Biochemist: A phenylalanine, the first of an adjacent pair near the C-terminus, stands out in this target, an ArsR family transcriptional regulator from Nitrososphaerota.

The target sequence is: MIIKSERLKRAILAAMADTELQKILDAVMHQSKSVNQIIRETDVSHTTAYRKMRWLVEEKLLIVDKIEITEDGKKSSLFRTVLKSFNVRYEYNNVVIEAEQNINALRKITEKFFSLDVR

The starting minibinder, 94 residues long, is: GDDEYKIFRDPHYRREIRRIFGGNEAAIRRFYRALRRQLRRNARRFRRIRRRFRGDPARLERELNAAYKRFYDEHDALATRLLNDAQYDAYVMI

Backbone model:
């Protein structure tokens, strides 16, 4: 699909330009992960990881996919990307971003709010 | 009341909503009322799509996927409208 939201286009471009944001998105591209798993895999500091993951959620590039119970009985949110891939083209006076949505993530958000299986 | 939607019975969601609003019961009721209206509207939309396209599985899937995205966008707009910036930042992390 062609991205139409200017806010989302700017967020995608900002994420592509930031090595730490790229590492975080790459870590969850194929599998949802907790903040601690992402920190271990990306070697991004705790402070930076929390701040950048919050920004990614605010900009709709990251969502909570599910909640797991850890070994010590605590709940841990697992995060996943909303978009699977995207291509950026610069065309005179215009940035065009074509993206592939992560449909399973959108379905899980919908399911979180409704009592019925929407399938 | 009758909570036909799972999210209203989720202890984690309820706890986080109370934290976000600082226990302001009037603000919480306003938010839940708006959310409940949004969920009813979207539940009707999903039922109509399933009914209309029952005989066409490929189209049913496309129409449901479009409706999932529409709900997501509508919910973000609801949160943006009803929450200040600090509350919104906390809400999206639930």
């Amino acid at each position: 699909m062609i991205i139409k939201s200017e806010r989302l286009k700017r967020a995608i471009l900002a994420a592509m330009a930031d090595t730490e944001l790229q590492k975080i998105l790459d870590a969850v591209m194929h599998q949802s992960k907790s903040v601690n798993q992402i920190i271990r895999e990306t070697d991004v500091s705790h402070t930076t990881a929390y701040r950048k993951m919050r920004w990614l959620v605010e900009e709709k590039l990251l969502i909570v996919d599910k909640i797991e119970i850890t070994e010590d009985g605590k709940k841990s949110s697992l995060f996943r990307t909303v978009l699977k891939s995207f291509n950026v083209r610069y065309e005179y006076n215009n940035v065009v971003i074509e993206a592939e949505q992560n449909i399973n993530a959108l379905r899980k958000i919908t399911e979180k709010f409704f009592s019925l299986d929407v399938r | 009341g009758d909570d036909e939607y799972k999210i209203f019975r989720d202890p984690h969601y309820r706890r986080e909503i109370r934290r976000i609003f600082g226990g302001n019961e009037a603000a919480i009721r306003r938010f839940y009322r708006a959310l409940r209206r949004q969920l009813r509207r979207n539940a009707r939309r999903f039922r109509r799509i399933r009914r209309r396209f029952r005989g066409d599985p490929a189209r049913l899937e496309r129409e449901l996927n479009a409706a999932y995205k529409r709900f997501y966008d509508e919910h973000d707009a609801l949160a943006t409208r009803l929450l200040n910036d600090a509350q919104y930042d906390a809400y999206v992390m639930i």

How are edits to the binder judged?

Structural biologist: Every structure and outcome here is a computer prediction, with nothing measured at the bench. Each mutant is compared with the parent, the best design so far, and replaces it only by ranking better.

Biochemist: What happens with N24D and I94M?

Structural biologist: Neither loop residue has assignable contacts, because the starting binder cannot be placed reliably on the target. The mutant ranks better and becomes the parent. M94 hydrogen-bonds through its backbone to target K60, while D24 finds no lasting partner. That bond may help, but it does not require methionine, and either edit could be responsible.

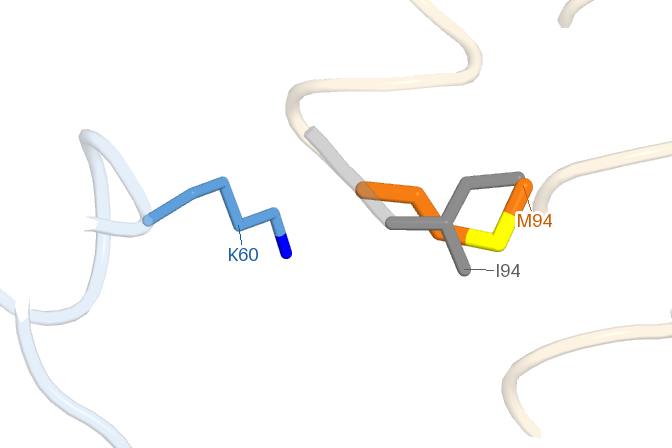
Binder edit I94M beside target K60, with the old side chain gray, the new one orange and target residues blue. The close-ups each come from a single predicted structure, whose polar contacts are dashed; some don't hold up in repeat predictions, and the text doesn't count them.

Biochemist: How about R9M, L35M and H75R together?

Structural biologist: Loop residue R9 has no consistent contact, while L35 in helix 2 and H75 in helix 3 both rest against target F113. This ranks far worse, leaving no dependable binding mode. A charged arginine or a reshaped hydrophobic side chain may fit poorly around that ring.

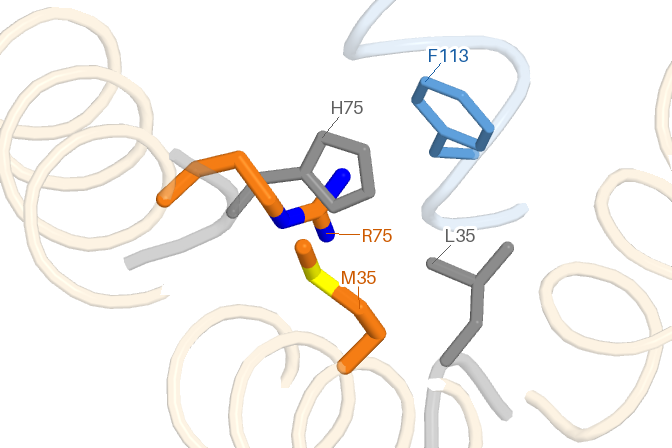
H75R and L35M around target F113.

Biochemist: And Y72A by itself?

Structural biologist: Y72, in helix 3, lies against target M1, Q101 and L106. The mutant ranks worse, and its placement is uncertain. Alanine's methyl group probably cannot span the surface the aromatic ring covers.

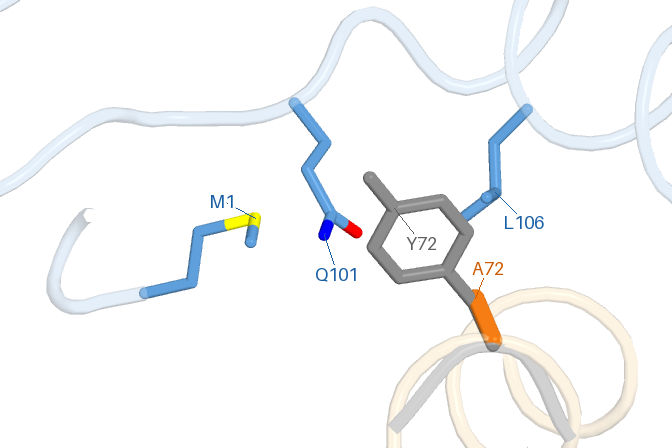
Y72A with target M1, Q101 and L106.

Biochemist: What comes of pairing Y5M with D89E?

Structural biologist: Y5, in the N-terminal loop, contacts target F114 and makes a backbone hydrogen bond to S115. D89, in helix 4, grazes target S5. The pair ranks worse, with no clear bound arrangement. Lost aromatic packing is one possibility, but the effects cannot be separated.

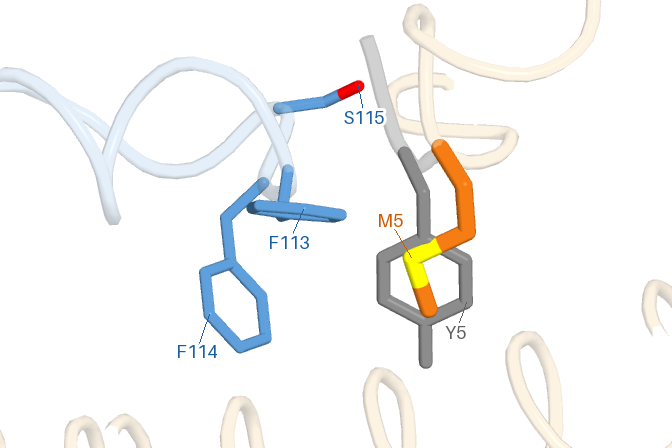
Y5M near target F113, F114 and S115.

Biochemist: Suppose D89E comes with V92L instead?

Structural biologist: Both sit in helix 4, D89 brushing target S5, and V92 brushing S5 and K60. The result ranks far worse and has no trustworthy pose. Two longer side chains might crowd this edge, although such light contacts explain little.

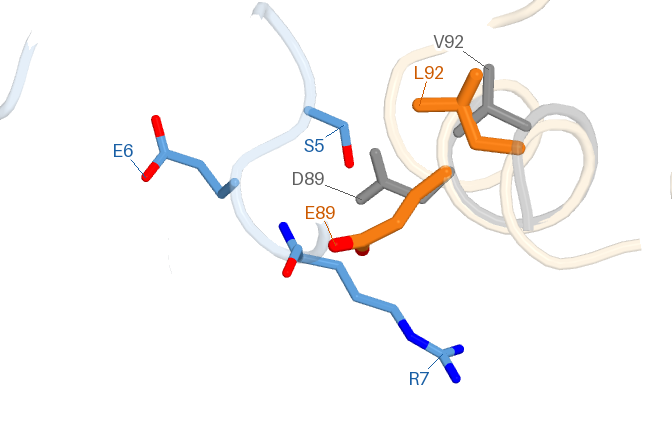
D89E and V92L by target S5, E6 and R7.

Biochemist: And Y5M combined with V92L?

Structural biologist: That replaces the ring against target F114 and the valine near target S5 and K60. It also ranks far worse, without a settled position. Both pairs containing V92L fall further than the pair without it, which casts suspicion on leucine without isolating it.

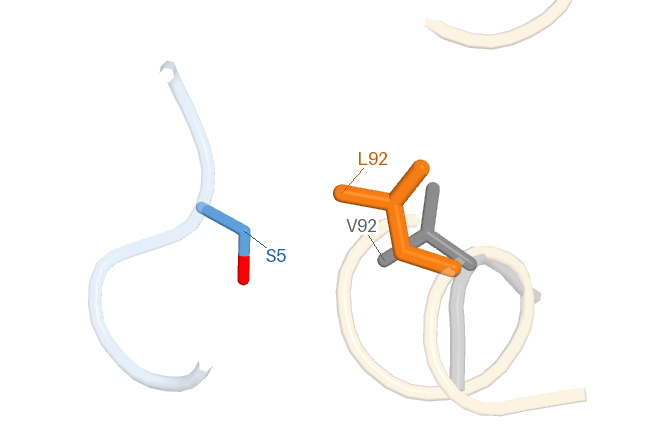
V92L next to target S5.

Biochemist: What if R29E accompanies Y72A?

Structural biologist: R29, in helix 2, has no stable target partner, whereas Y72 covers target M1, Q101 and L106. This mutant ranks far worse and cannot be placed reliably. The missing ring probably contributes, but the contacts do not explain the steeper fall than with Y72A alone.

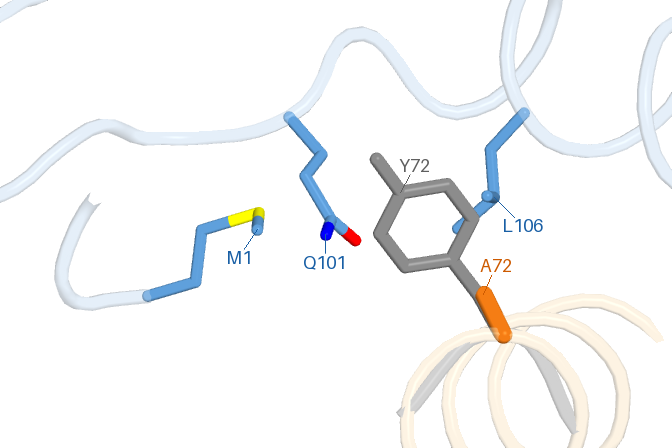
Y72A facing target M1, Q101 and L106.

Biochemist: Where do Y13R and L39Q lead?

Structural biologist: Y13 in helix 1 skims target F113, and L39 in helix 2 presses against F113 and F114. The mutant ranks worse, its docking unresolved. Strongly polar replacements plausibly make poorer neighbours for two phenyl rings.

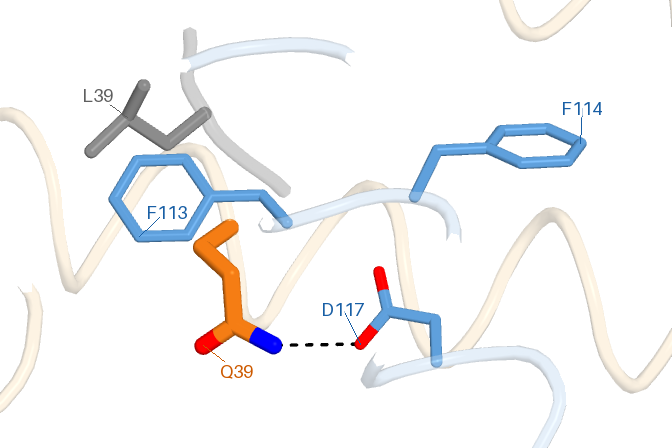
L39Q with target F113, F114 and D117.

Biochemist: How do A43G and T80D fare?

Structural biologist: A43 in helix 2 meets target F114, and T80 in helix 3 just reaches target K4. Together the edits rank worse, with no convincing complex. Glycine may weaken both helix and packing, and aspartate is a poor helix former despite its possible attraction to lysine.

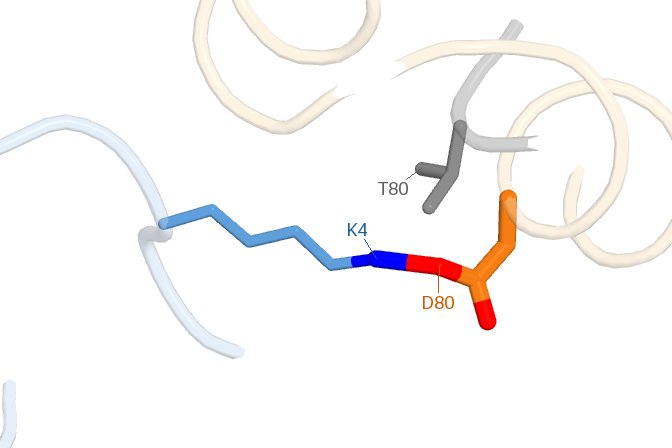
T80D beside target K4.

Biochemist: What about F71M, D89E and M94R?

Structural biologist: F71 in helix 3 contacts target T110, F113 and F114. D89 grazes target S5, and M94's backbone bonds to target K60. The trio ranks better and is carried forward. E89 now lies against target S5, hydrogen-bonding to it and to the backbone of E6 and R7. M71 keeps only T110 and F114, while R94 lightly touches target K60 and F113. Binder E4 and Y5 lose their backbone bonds to S115, and binder L39 leaves F113. Glutamate's longer reach may let it cap the start of a target helix, outweighing those losses, though its earlier pairings show that D89E guarantees no gain.

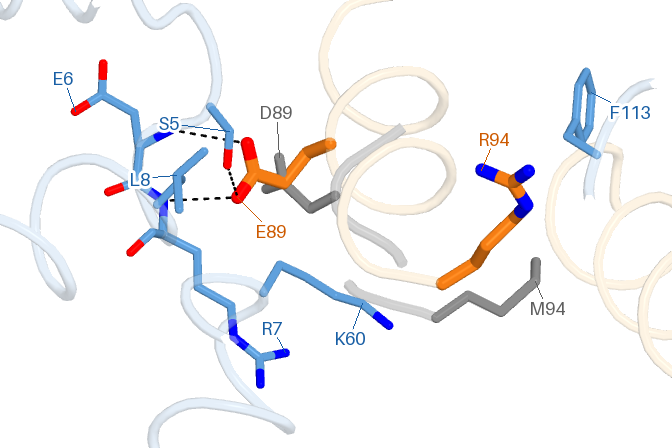
D89E and M94R with target S5, E6, R7, K60 and F113.

Biochemist: What does reversing one edit, with M71F, do?

Structural biologist: M71 touches target T110 and F114. Restoring phenylalanine ranks better, giving a new parent. The ring reaches target F113 again, binder K6 and I7 form backbone-to-backbone hydrogen bonds with F113, and I7 meets target K112. Binder E61 and N65 lose their salt bridge and hydrogen bond to target R107. The ring seems to organize the phenylalanine pair better than methionine, suggesting the previous gain comes despite F71M.

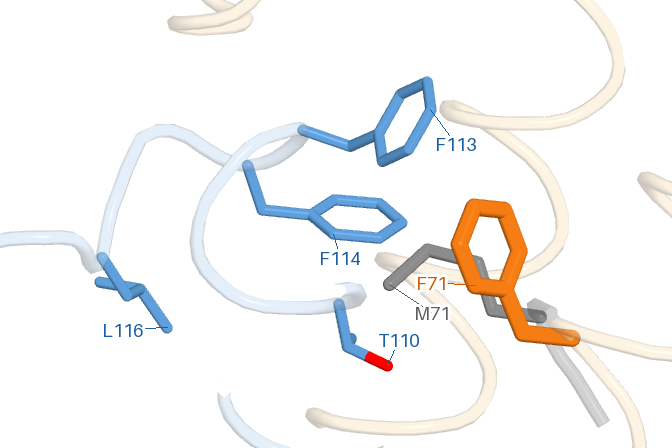
M71F among target T110, F113, F114 and L116.

Biochemist: What is the effect of T80I with E89P?

Structural biologist: In this parent, T80 hydrogen-bonds to target K4, and E89 to target S5 and the E6 backbone. The mutant ranks far worse, and no firm pose emerges. Neither new side chain can make those bonds, and proline may also distort helix 4.

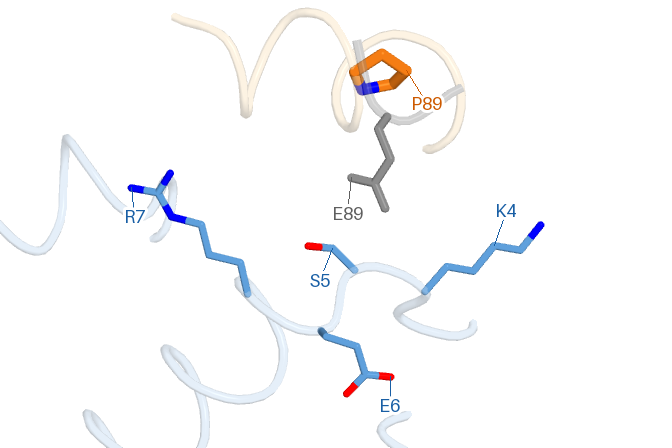
E89P near target K4, S5, E6 and R7.

Biochemist: And Y5M alongside R29E?

Structural biologist: Y5 leans on target F114, and R29 still lacks a steady partner. This combination ranks better, so both edits stay. M5 only grazes target F113, and E29 makes no regular contact. Binder E4 regains a backbone bond with target S115, while binder K6 contacts target K112 and bonds to the E111 backbone. Binder L35 loses F113. The loop may settle more comfortably along the target. Both edits appear earlier in mutants that rank worse, so their context probably matters.

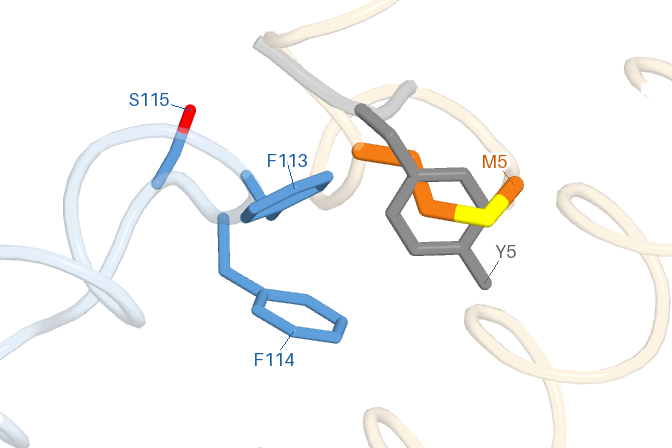
Y5M alongside target F113, F114 and S115.

Biochemist: How does I7A with Y88L turn out?

Structural biologist: Loop residue I7 nestles against target K112 and F113 and shares a backbone bond with F113. Y88 in helix 4 lies against target K4. The mutant ranks far worse, with its position in doubt. Smaller side chains likely weaken packing at both patches.

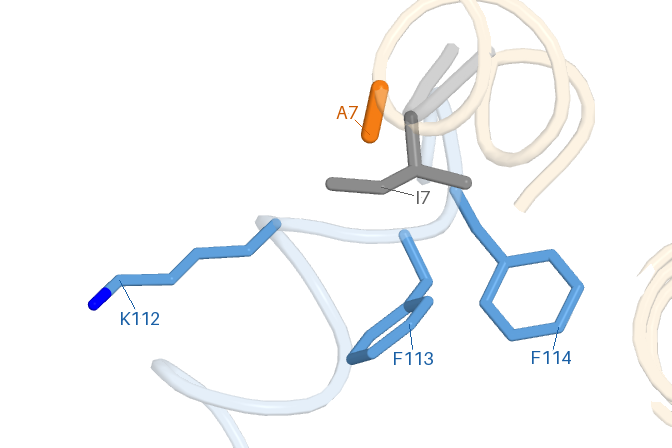
I7A by target K112, F113 and F114.

Biochemist: What does R50Q do alone?

Structural biologist: R50, in helix 2, has glancing contact with target L116 and D117. The ranking is essentially unchanged, so the parent stays. Q50 meets target V118, and binder Y68 gains target L106. This peripheral position apparently does not need its charge.

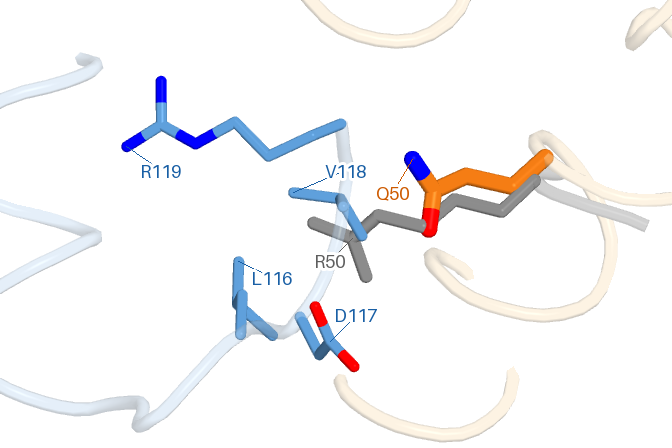
R50Q near target L116, D117, V118 and R119.

Biochemist: How about D3P plus K69E?

Structural biologist: Loop residue D3 brushes target S115, and K69 in helix 3 rests on target L106. These edits rank far worse, leaving the complex poorly defined. Proline might constrain the loop, or glutamate might offer the leucine less hydrocarbon than lysine does.

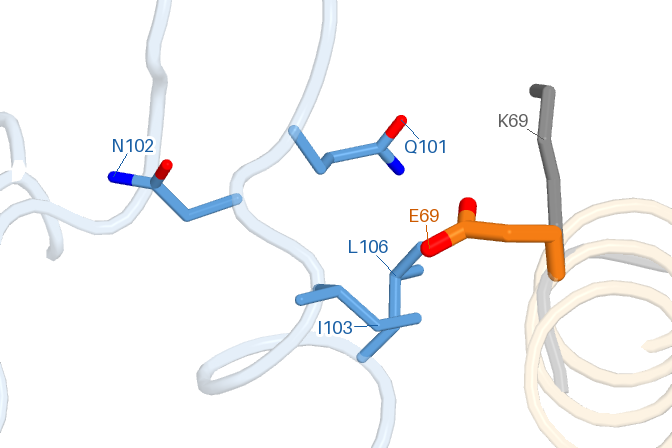
K69E with target Q101, N102, I103 and L106.

Biochemist: What follows from E4N, F46L and H75Y?

Structural biologist: Loop residue E4 pairs its backbone with that of target S115. F46 in helix 2 contacts target T110 and F114, and H75 contacts F113. The mutant ranks far worse and lacks a reliable placement. Shrinking one side chain and enlarging another may spoil the fit around the phenylalanines, though no single edit can be blamed.

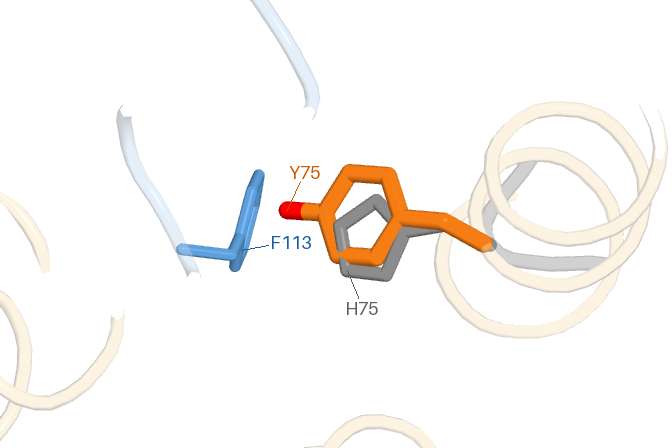
H75Y beside target F113.

Biochemist: And D76Q with V92S?

Structural biologist: D76 in helix 3 forms a salt bridge with target K4, while V92 skims target S5 and K60. The pair ranks worse. Q76 touches target M1 instead, and S92 keeps the same faint contacts. Binder L35 regains F113, but I7 loses its backbone bond to that residue, Y13 its packing there, and T80 its bond to target K4. Removing the charge plausibly loosens an anchor, though V92S may contribute.

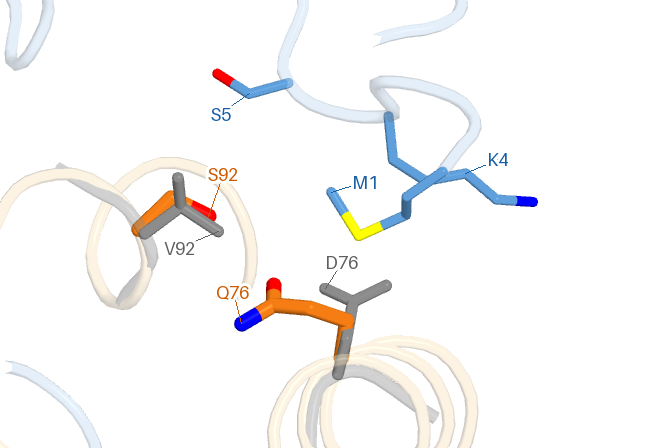
D76Q and V92S with target M1, K4 and S5.

Biochemist: Which design comes out best overall?

Structural biologist: The parent carrying Y5M, N24D, R29E, D89E and I94R relative to the start. It ranks far better than the starting binder, and its interface is predicted with confidence.

Its sequence is: GDDEMKIFRDPHYRREIRRIFGGDEAAIERFYRALRRQLRRNARRFRRIRRRFRGDPARLERELNAAYKRFYDEHDALATRLLNDAQYEAYVMR

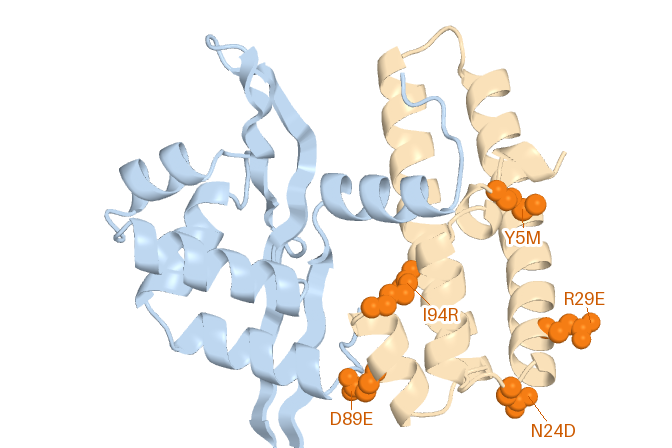
The whole final complex, target pale blue and binder pale orange, with side chains that differ from the start as orange spheres.

Biochemist: So what does this target want from a binder?

Structural biologist: The predictions favor a largely hydrophobic cradle for target F113 and F114, built from binder I7, Y13, L39, A43, F46, F71 and H75. Beside it, binder E4, K6 and I7 pair their backbones with the target's tail, and Y72 spreads over target M1, Q101, L106 and I109. The aromatic rings at 71 and 72 have the clearest support, since single edits test them.

Near the target's N-terminus, the models favor polar partners: an acid at binder 76 and a hydroxyl at 80 for target K4, with Y88 packed alongside, and glutamate at 89 for target S5 and the adjacent backbone. Judging from combined edits, they disfavor shrinking the cradle's side chains or making them more polar, along with leucine at 92, glutamate at 69 and proline at 3 or 89.